A lone tryptophan sits among the helical leucines, arginines and glutamates of this binding site, on a hemerythrin-like domain-containing protein from Nocardia.

Target sequence: MTDRHHRNVVELLVLQHNRMRELLEEMLASVGQERRASFEEFVRWLAVHEATEAELMQGTAPGR

Starting antibody Fv: VH: QVQLVQSGAEVKKPGASVKVSCKASGYTFTDFVIHWVRQAPGQGLEWMGYINPGNGIGKYNEKFKGKATMTSDTSASTAYMELSSLRSDDTAVYYCARRSADSGSAFAYWGQGTTVTVSS VL: DIVMTQSPSTLSASVGDRVTITCKASQSLFFSLAWYQQKPGKAPKLLISDASSLQSGVPSRFSGSGSGTEFTLTISSLQPDDFATYFCQQYLIRPKTFGQGTKLEIK

A model of the two together, with the target as the first chain:
């Protein structure tokens, strides 16, 4: 496992987290279809984020 | 059927302000945010921010904070963008835009654009 | 801010040609990228969202591919209506940013 590999996975986690934070802001500030769309996207990113975290714990680059 | 219709072209002197309107039809106005995008002559597109007509709160690209103020009037199904302290480099076409339900956060609907010309 | 770089800046081609336009991002976008077509004096028109999802009413000769930091727009058989400027746009994170554009001209 290389230090560069860990840095790359950590960078992906940060990007995902930033997107999820923006979606949370949009959800809390919105009603109707915008809120629904933001929530659905947030759930999809949550799944991607958990998978990326699992790959970090195993020491491999995420493949998704 | 979704339409965004913008106000007409404006010619202004430096230091003035301008308020561009974007009238929405064909959907429930409070269901979607309205984004603003500018295009300077011969240049690309810049995202300026959005207004959420459901709660009246806007989110701005940092570059345009203090320059642009985005508001809406739900009774008129209309979003507004006011540009203050106009300078010649504010000369551009200004678009309002909206996502669709199946475009991700990409802009499926656009107004026709409003040309703002600032000349000394 | 995520910098979006398109290549080429200008592309000359003939009707019937297969053309490819590339968009590179300064950070991974995963799939959060759109392609737009713009003709002079008109608003942009959304062609493709989520890197590869063709929008309703857009001809099937348009396709998008790529993920992460490199994306392509392909027109399989160029038609007269396709001479325009094309922009990519990232919507992963604010501020949303666009590529500088690729002008597709008739040869």
């Amino acid at each position: 496992m290389t230090d560069r590999h860990h840095r790359n996975v950590v960078e992906l986690l940060v990007l995902q987290h930033n997107r999820m934070r923006e979606l949370l802001e949009e959800m809390l500030a919105s009603v109707g279809q915008e809120r629904r769309a933001s929530f659905e996207e947030f759930v999809r990113w949550l799944a991607v984020h958990e998978a990326t975290e699992a790959e970090l714990m195993q020491g491999t680059a995420p493949g998704r | 059927q979704v339409q965004l219709v913008q106000s007409g072209a404006e010619v202004k002197k430096p230091g003035a302000s301008v308020k561009v309107s974007c009238k929405a039809s064909g959907y429930t106005f409070t269901d979607f945010v309205i984004h603003w995008v500018r295009q300077a002559p011969g240049q690309g597109l810049e995202w300026m921010g959005y207004i959420n007509p459901g709660n009246g709160i806007g989110k701005y690209n940092e570059k345009f904070k203090g320059k642009a103020t985005m508001t809406s009037d739900t009774s008129a199904s209309t979003a507004y963008m006011e540009l203050s302290s106009l300078r010649s480099d504010d000369t551009a076409v200004y678009y309002c835009a909206r996502r669709s339900a199946d475009s991700g956060s990409a802009f499926a609907y656009w107004g026709q654009g409003t040309t703002v010309t600032v000349s000394s | 801010d995520i910098v979006m770089t398109q290549s080429p800046s200008t592309l000359s081609a003939s009707v019937g040609d297969r053309v490819t336009i590339t968009c590179k991002a300064s950070q991974s976008l995963f799939f959060s990228l759109a392609w737009y077509q713009q003709k002079p004096g008109k608003a942009p028109k959304l062609l493709i969202s989520d890197a590869s999802s063709l929008q309703s009413g857009v001809p099937s000769r348009f396709s998008g591919s790529g993920s992460g930091t490199e994306f392509t727009l392909t027109i399989s058989s160029l038609q007269p209506d396709d001479f325009a400027t094309y922009f990519c746009q990232q919507y992963l994170i604010r501020p949303k940013t666009f590529g500088q554009g690729t002008k597709l001209e008739i040869k």

HC and LC mark the antibody's heavy and light chains, each numbered sequentially, and numbered residues without a prefix belong to the target. All structures and outcomes here come from computation, not experiment.

## Mutant 1

Q: Is HC p.Asp31His + HC p.Tyr50Lys a stronger binder than the start?

A: No, it is predicted to be weaker. HC Lys50 forms a salt bridge with Glu26, but HC His31 shifts from Gln33 to Val31 and Gly32, losing the aspartate's backbone hydrogen bond with Glu34. That loss, with others elsewhere, may outweigh the bridge. The start stays.

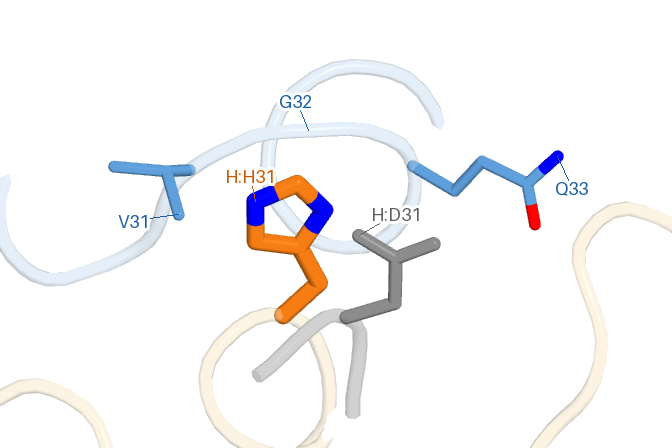
HC p.Asp31His near Val31, Gly32 and Gln33, with the old side chain gray, the new one orange and target residues blue. In every panel, a dashed line is a polar contact in that particular model; the text goes by what most predictions agree on, which may be fewer bonds.

## Mutant 2

Q: How does HC p.Asn55Arg + LC p.Ser28Ile + LC p.Phe30Ser affect complex formation?

A: It is predicted to make little difference, so the start stays. LC Phe30 lies against Leu12, Leu15, Gln16 and Trp45, whereas serine only grazes Trp45. New packing may compensate: LC Ile28 meets Asn8 and Leu12, and HC Arg55 meets Ala29 and Val31.

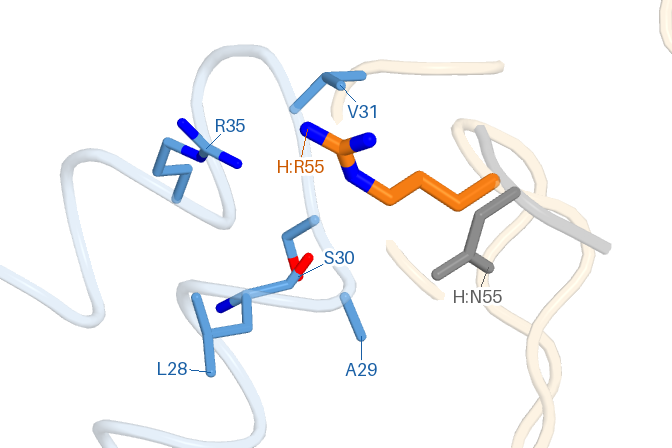
HC p.Asn55Arg beside Leu28, Ala29, Val31 and Arg35.

## Mutant 3

Q: Does HC p.Ala101Gln + LC p.Gln27Met + LC p.Phe30Tyr improve affinity?

A: No, predicted affinity drops sharply, and the changes are discarded. No reliable bound structure emerges to explain why. Tyrosine's hydroxyl might suit the greasy Trp45 patch poorly, but either other change could be responsible.

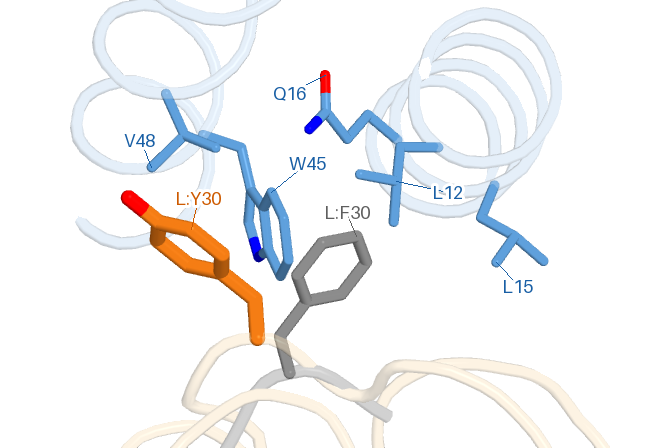
LC p.Phe30Tyr with Leu12, Leu15, Gln16 and Trp45.

## Mutant 4

Q: Is HC p.Ser105Thr + LC p.Arg94Leu a poorer binder than the best design so far?

A: Yes, far poorer by prediction, with no dependable placement on the target. LC Arg94 forms salt bridges with Glu22, Glu25 and Glu26, which leucine cannot do. That is the likelier cause, though HC Ser105's hydrogen bond to Arg19 is also at stake. The start stays.

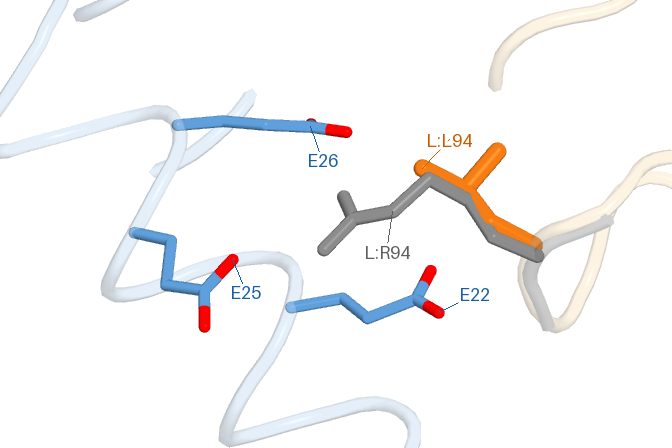
LC p.Arg94Leu, overlaid on the earlier design's pose, with Glu22, Glu25 and Glu26.

## Mutant 5

Q: What's the binding verdict on HC p.Lys59Glu + HC p.Arg99Tyr + LC p.Phe30Tyr?

A: Unfavorable: much weaker predicted binding, so nothing is kept. The complex is too uncertain to read. HC Lys59 pairs with Glu25, so reversing its charge plausibly brings repulsion, although the bulky tyrosines may contribute.

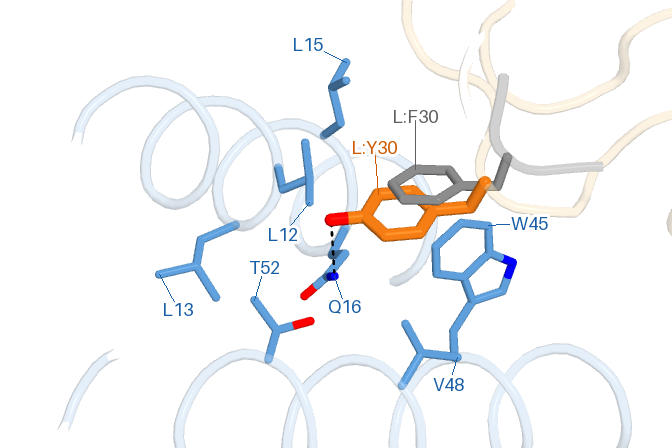
LC p.Phe30Tyr among Leu12, Leu15, Trp45 and Val48.

## Mutant 6

Q: Where does LC p.Tyr91Asn + LC p.Ile93Leu land relative to the best design so far?

A: Above it in predicted binding, and both changes carry forward. LC Ile93 touches Asn18 and Glu22; leucine, branching farther from the backbone, touches Asn18 and Arg19 and may fit better. LC position 91 only brushes Arg19 either way, but its contribution cannot be separated.

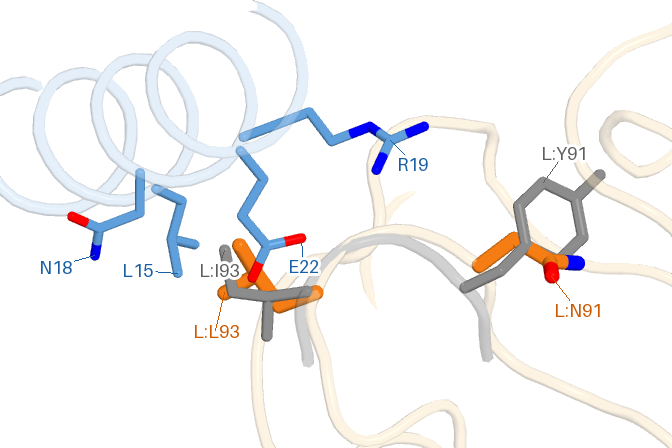
LC p.Tyr91Asn + LC p.Ile93Leu with Leu15, Asn18, Arg19 and Glu22.

## Mutant 7

Q: Is HC p.Val33Asp + LC p.Asn91Gln a stronger binder?

A: Yes, it is predicted to be stronger and becomes the best design so far. The contacts explain this poorly. HC Asp33 keeps valine's contacts with Glu34 but puts negative charge near Glu26 and Glu34, while LC Gln91 hardly reaches Arg19. HC Tyr50 gains a hydrogen bond to Glu26, yet HC Ser105 loses its bond to Arg19.

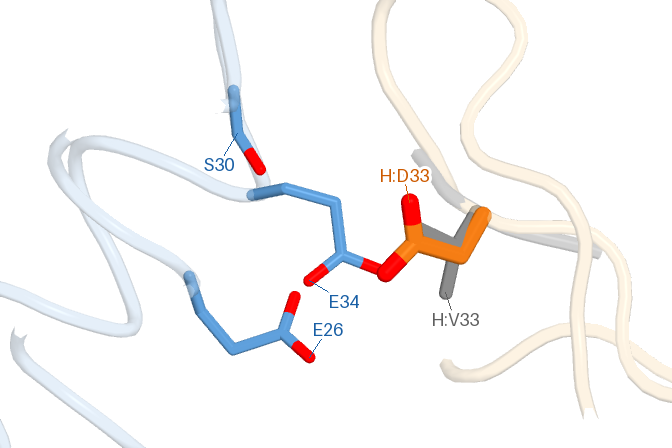
HC p.Val33Asp near Glu26, Ser30 and Glu34.

## Mutant 8

Q: What does LC p.Ser28Asp + LC p.Leu93Arg do to complex formation?

A: Complex formation is predicted to be strongly disfavored, and neither change is kept. Without a trustworthy structure, the reasons are conjecture: LC Arg93 would bring positive charge beside Arg19, and LC Asp28 a charge near nonpolar Leu12 and Leu15.

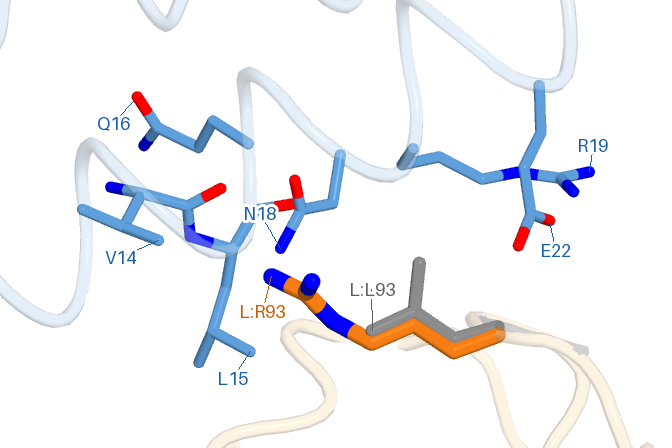
LC p.Leu93Arg, overlaid on the earlier design's pose, with Asn18, Arg19 and Glu22.

## Mutant 9

Q: Could you tell me whether HC p.Asp31Glu + HC p.Gly54Asn + LC p.Ser32Ala improves affinity?

A: Yes, predicted affinity improves, and all three carry forward. The longer HC Glu31 keeps the backbone bond with Glu34, rests on Val31 and Gly32, and hydrogen-bonds to Gln33. HC Asn54 reaches Val31 and the Ala29 backbone, where glycine has no lasting contact. LC Ala32 stays marginal, but LC Phe31 now meets Arg44 and Trp45, and LC Asp50 pairs with Arg44. Both chains may share the gain.

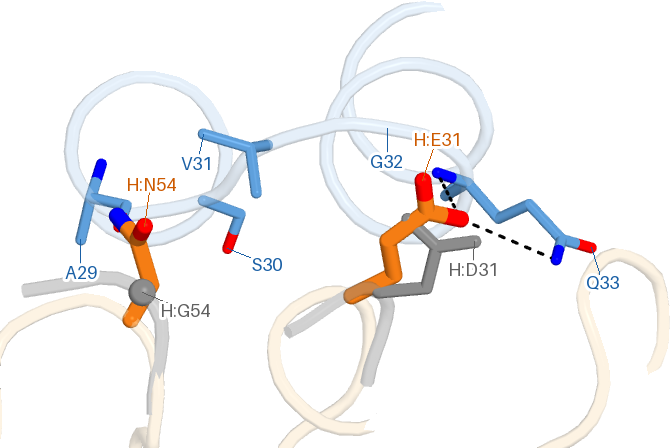
HC p.Asp31Glu + HC p.Gly54Asn along Ala29 to Gln33.

## Mutant 10

Q: Is HC p.Glu31Asp + LC p.Leu93Ile a poorer binder than the best design so far?

A: Yes, it is predicted to be poorer, so both reversions are dropped. The shorter HC Asp31 loses Val31, LC Ile93 trades Arg19 for Glu22, and LC Leu92 leaves Leu15. Reach and branching appear to matter, though neither is tested alone.

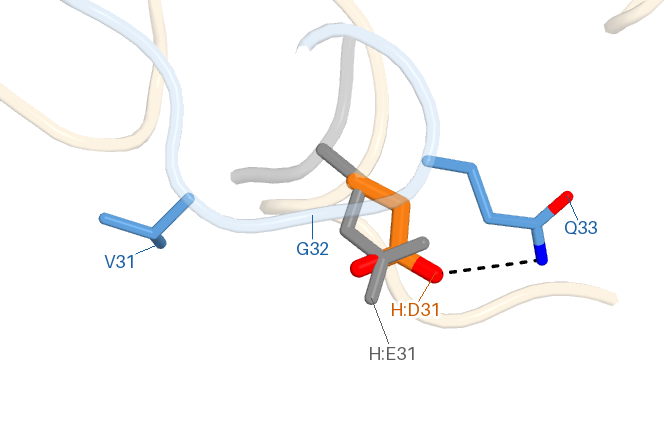
HC p.Glu31Asp beside Val31, Gly32 and Gln33.

## Mutant 11

Q: What's the binding verdict on HC p.Thr30Tyr + HC p.Tyr50Arg?

A: Indifferent: no real change is predicted, and neither is adopted. HC Tyr30 sits against Val31, which threonine only skims, and HC Arg50 turns a hydrogen bond with Glu26 into a salt bridge. HC Glu31 loses its bond to the Gln33 side chain, perhaps offsetting these gains.

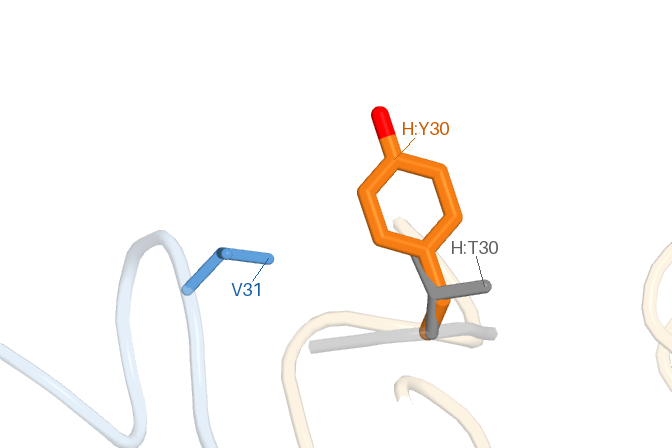
HC p.Thr30Tyr next to Val31.

## Mutant 12

Q: Where does HC p.Ser105Thr + LC p.Phe30Val land relative to the best design so far?

A: Below it in predicted binding, so it is set aside. LC Val30 keeps Trp45 and finds Val48, but gives up Leu12, Leu15 and Gln16. HC position 105 remains peripheral, so the lost coverage seems the likelier cause.

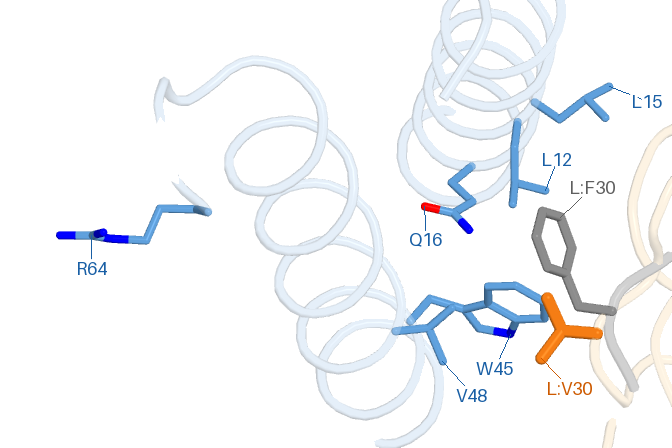
LC p.Phe30Val with Leu12, Leu15, Gln16, Trp45 and Val48.

## Mutant 13

Q: Is HC p.Tyr50Asn + HC p.Arg99Lys + LC p.Phe30Pro a stronger binder?

A: No, it is predicted to be far weaker and is discarded. LC Pro30 loses Leu15 and Gln16, while LC Phe31 and LC Asp50 release Arg44, perhaps because proline constrains the loop. HC Asn50 also lacks tyrosine's bond to Glu26, although HC Lys99 now pairs with that glutamate.

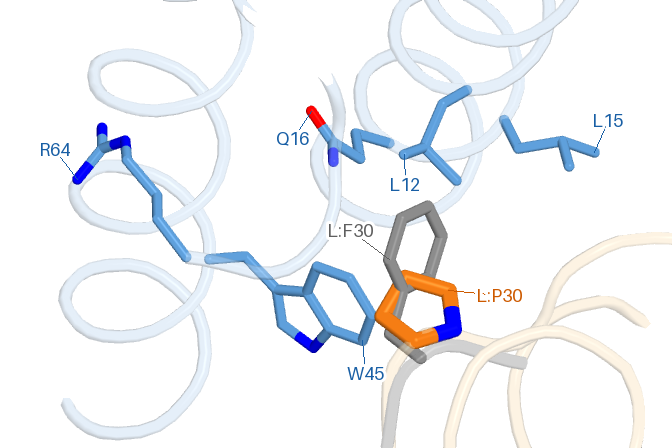
LC p.Phe30Pro with Leu12, Leu15, Gln16 and Trp45.

## Mutant 14

Q: How does HC p.Phe32Leu + LC p.Lys96Gln affect complex formation?

A: It is predicted to leave it essentially unaffected, and neither change is kept. HC Leu32 covers Gln33 and Glu34 as phenylalanine does, suggesting the ring is dispensable. LC Gln96 removes a positive charge near Arg19, yet the pair brings no net benefit.

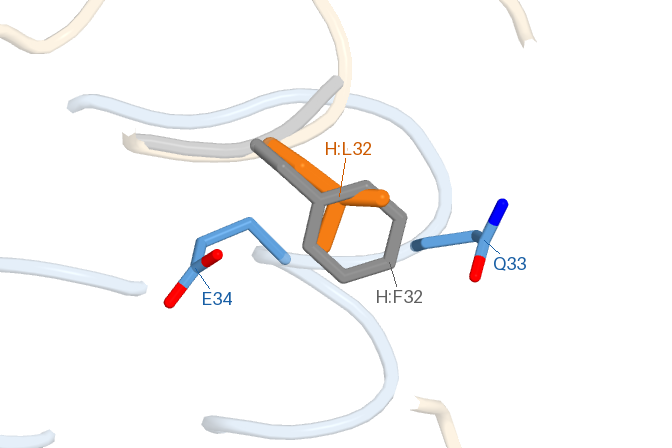
HC p.Phe32Leu beside Gln33 and Glu34.

## Mutant 15

Q: Does HC p.Asn54Val + LC p.Leu93Thr improve affinity?

A: No, predicted affinity falls steeply, so both are dropped. HC Val54 still touches Val31, but its side chain cannot hydrogen-bond to the Ala29 backbone. LC Thr93 exchanges packing against Asn18 and Arg19 for a hydrogen bond to Glu22. Either loss could matter.

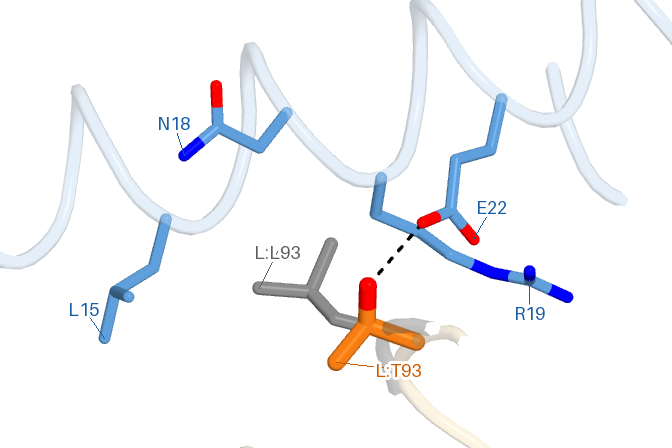
LC p.Leu93Thr with Asn18, Arg19 and Glu22.

## Mutant 16

Q: Is HC p.Ala101Val + LC p.Leu92Ile + LC p.Leu93Ser a poorer binder than the best design so far?

A: Yes, it is predicted to be poorer and is not kept. LC Ile92 loses Leu15 and its backbone bond to Arg19, and little LC Ser93 lets go of Asn18 and Arg19. New packing, including HC Val101 against Gln33, apparently cannot compensate.

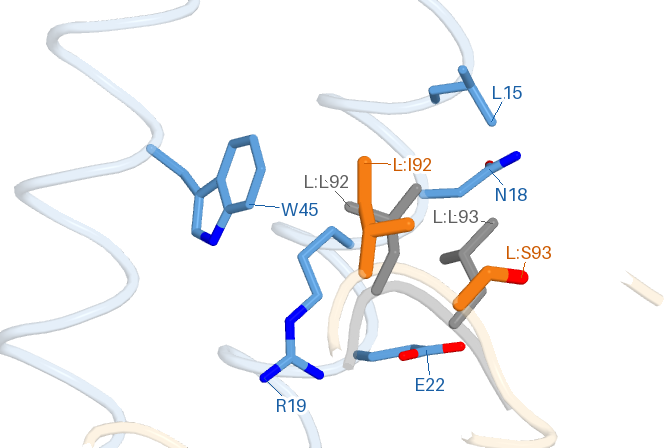
LC p.Leu92Ile + LC p.Leu93Ser with Leu15, Asn18, Arg19 and Trp45.

## What the predictions favor

The best design overall is mutant 9, predicted to bind far better than the start. Relative to the start, it carries HC p.Asp31Glu + HC p.Val33Asp + HC p.Gly54Asn + LC p.Ser32Ala + LC p.Tyr91Gln + LC p.Ile93Leu.

Final sequence: VH: QVQLVQSGAEVKKPGASVKVSCKASGYTFTEFDIHWVRQAPGQGLEWMGYINPNNGIGKYNEKFKGKATMTSDTSASTAYMELSSLRSDDTAVYYCARRSADSGSAFAYWGQGTTVTVSS VL: DIVMTQSPSTLSASVGDRVTITCKASQSLFFALAWYQQKPGKAPKLLISDASSLQSGVPSRFSGSGSGTEFTLTISSLQPDDFATYFCQQQLLRPKTFGQGTKLEIK

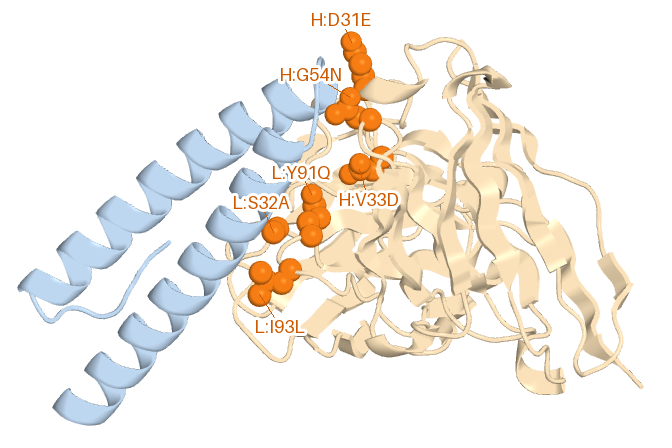
The final complex, with the target pale blue, the binder pale orange and side chains that differ from the start as orange spheres.

Because every mutant combines changes, preferences at single positions are inferences. On the nonpolar patch around Leu15 and Trp45, the predictions favor broad hydrophobic coverage from LC Phe30 and LC Leu92, with LC Leu93 alongside on Asn18 and Arg19. The acidic stretch of Glu22, Glu25 and Glu26 suits positive partners, LC Arg94 and HC Lys59, plus a long hydrogen-bond donor at HC position 50. From Ala29 to Glu34, they favor polar side chains that reach the target's backbone, as HC Glu31 and HC Asn54 do.

The predictions argue against removing those positive charges, placing small polar or positive residues at LC position 93, or replacing LC Phe30, a loss tolerated only in a mutant with new packing nearby. Extra salt bridges alone are a poor guide; designs that preserve the packing on the helices while engaging the loop are expected to fare best.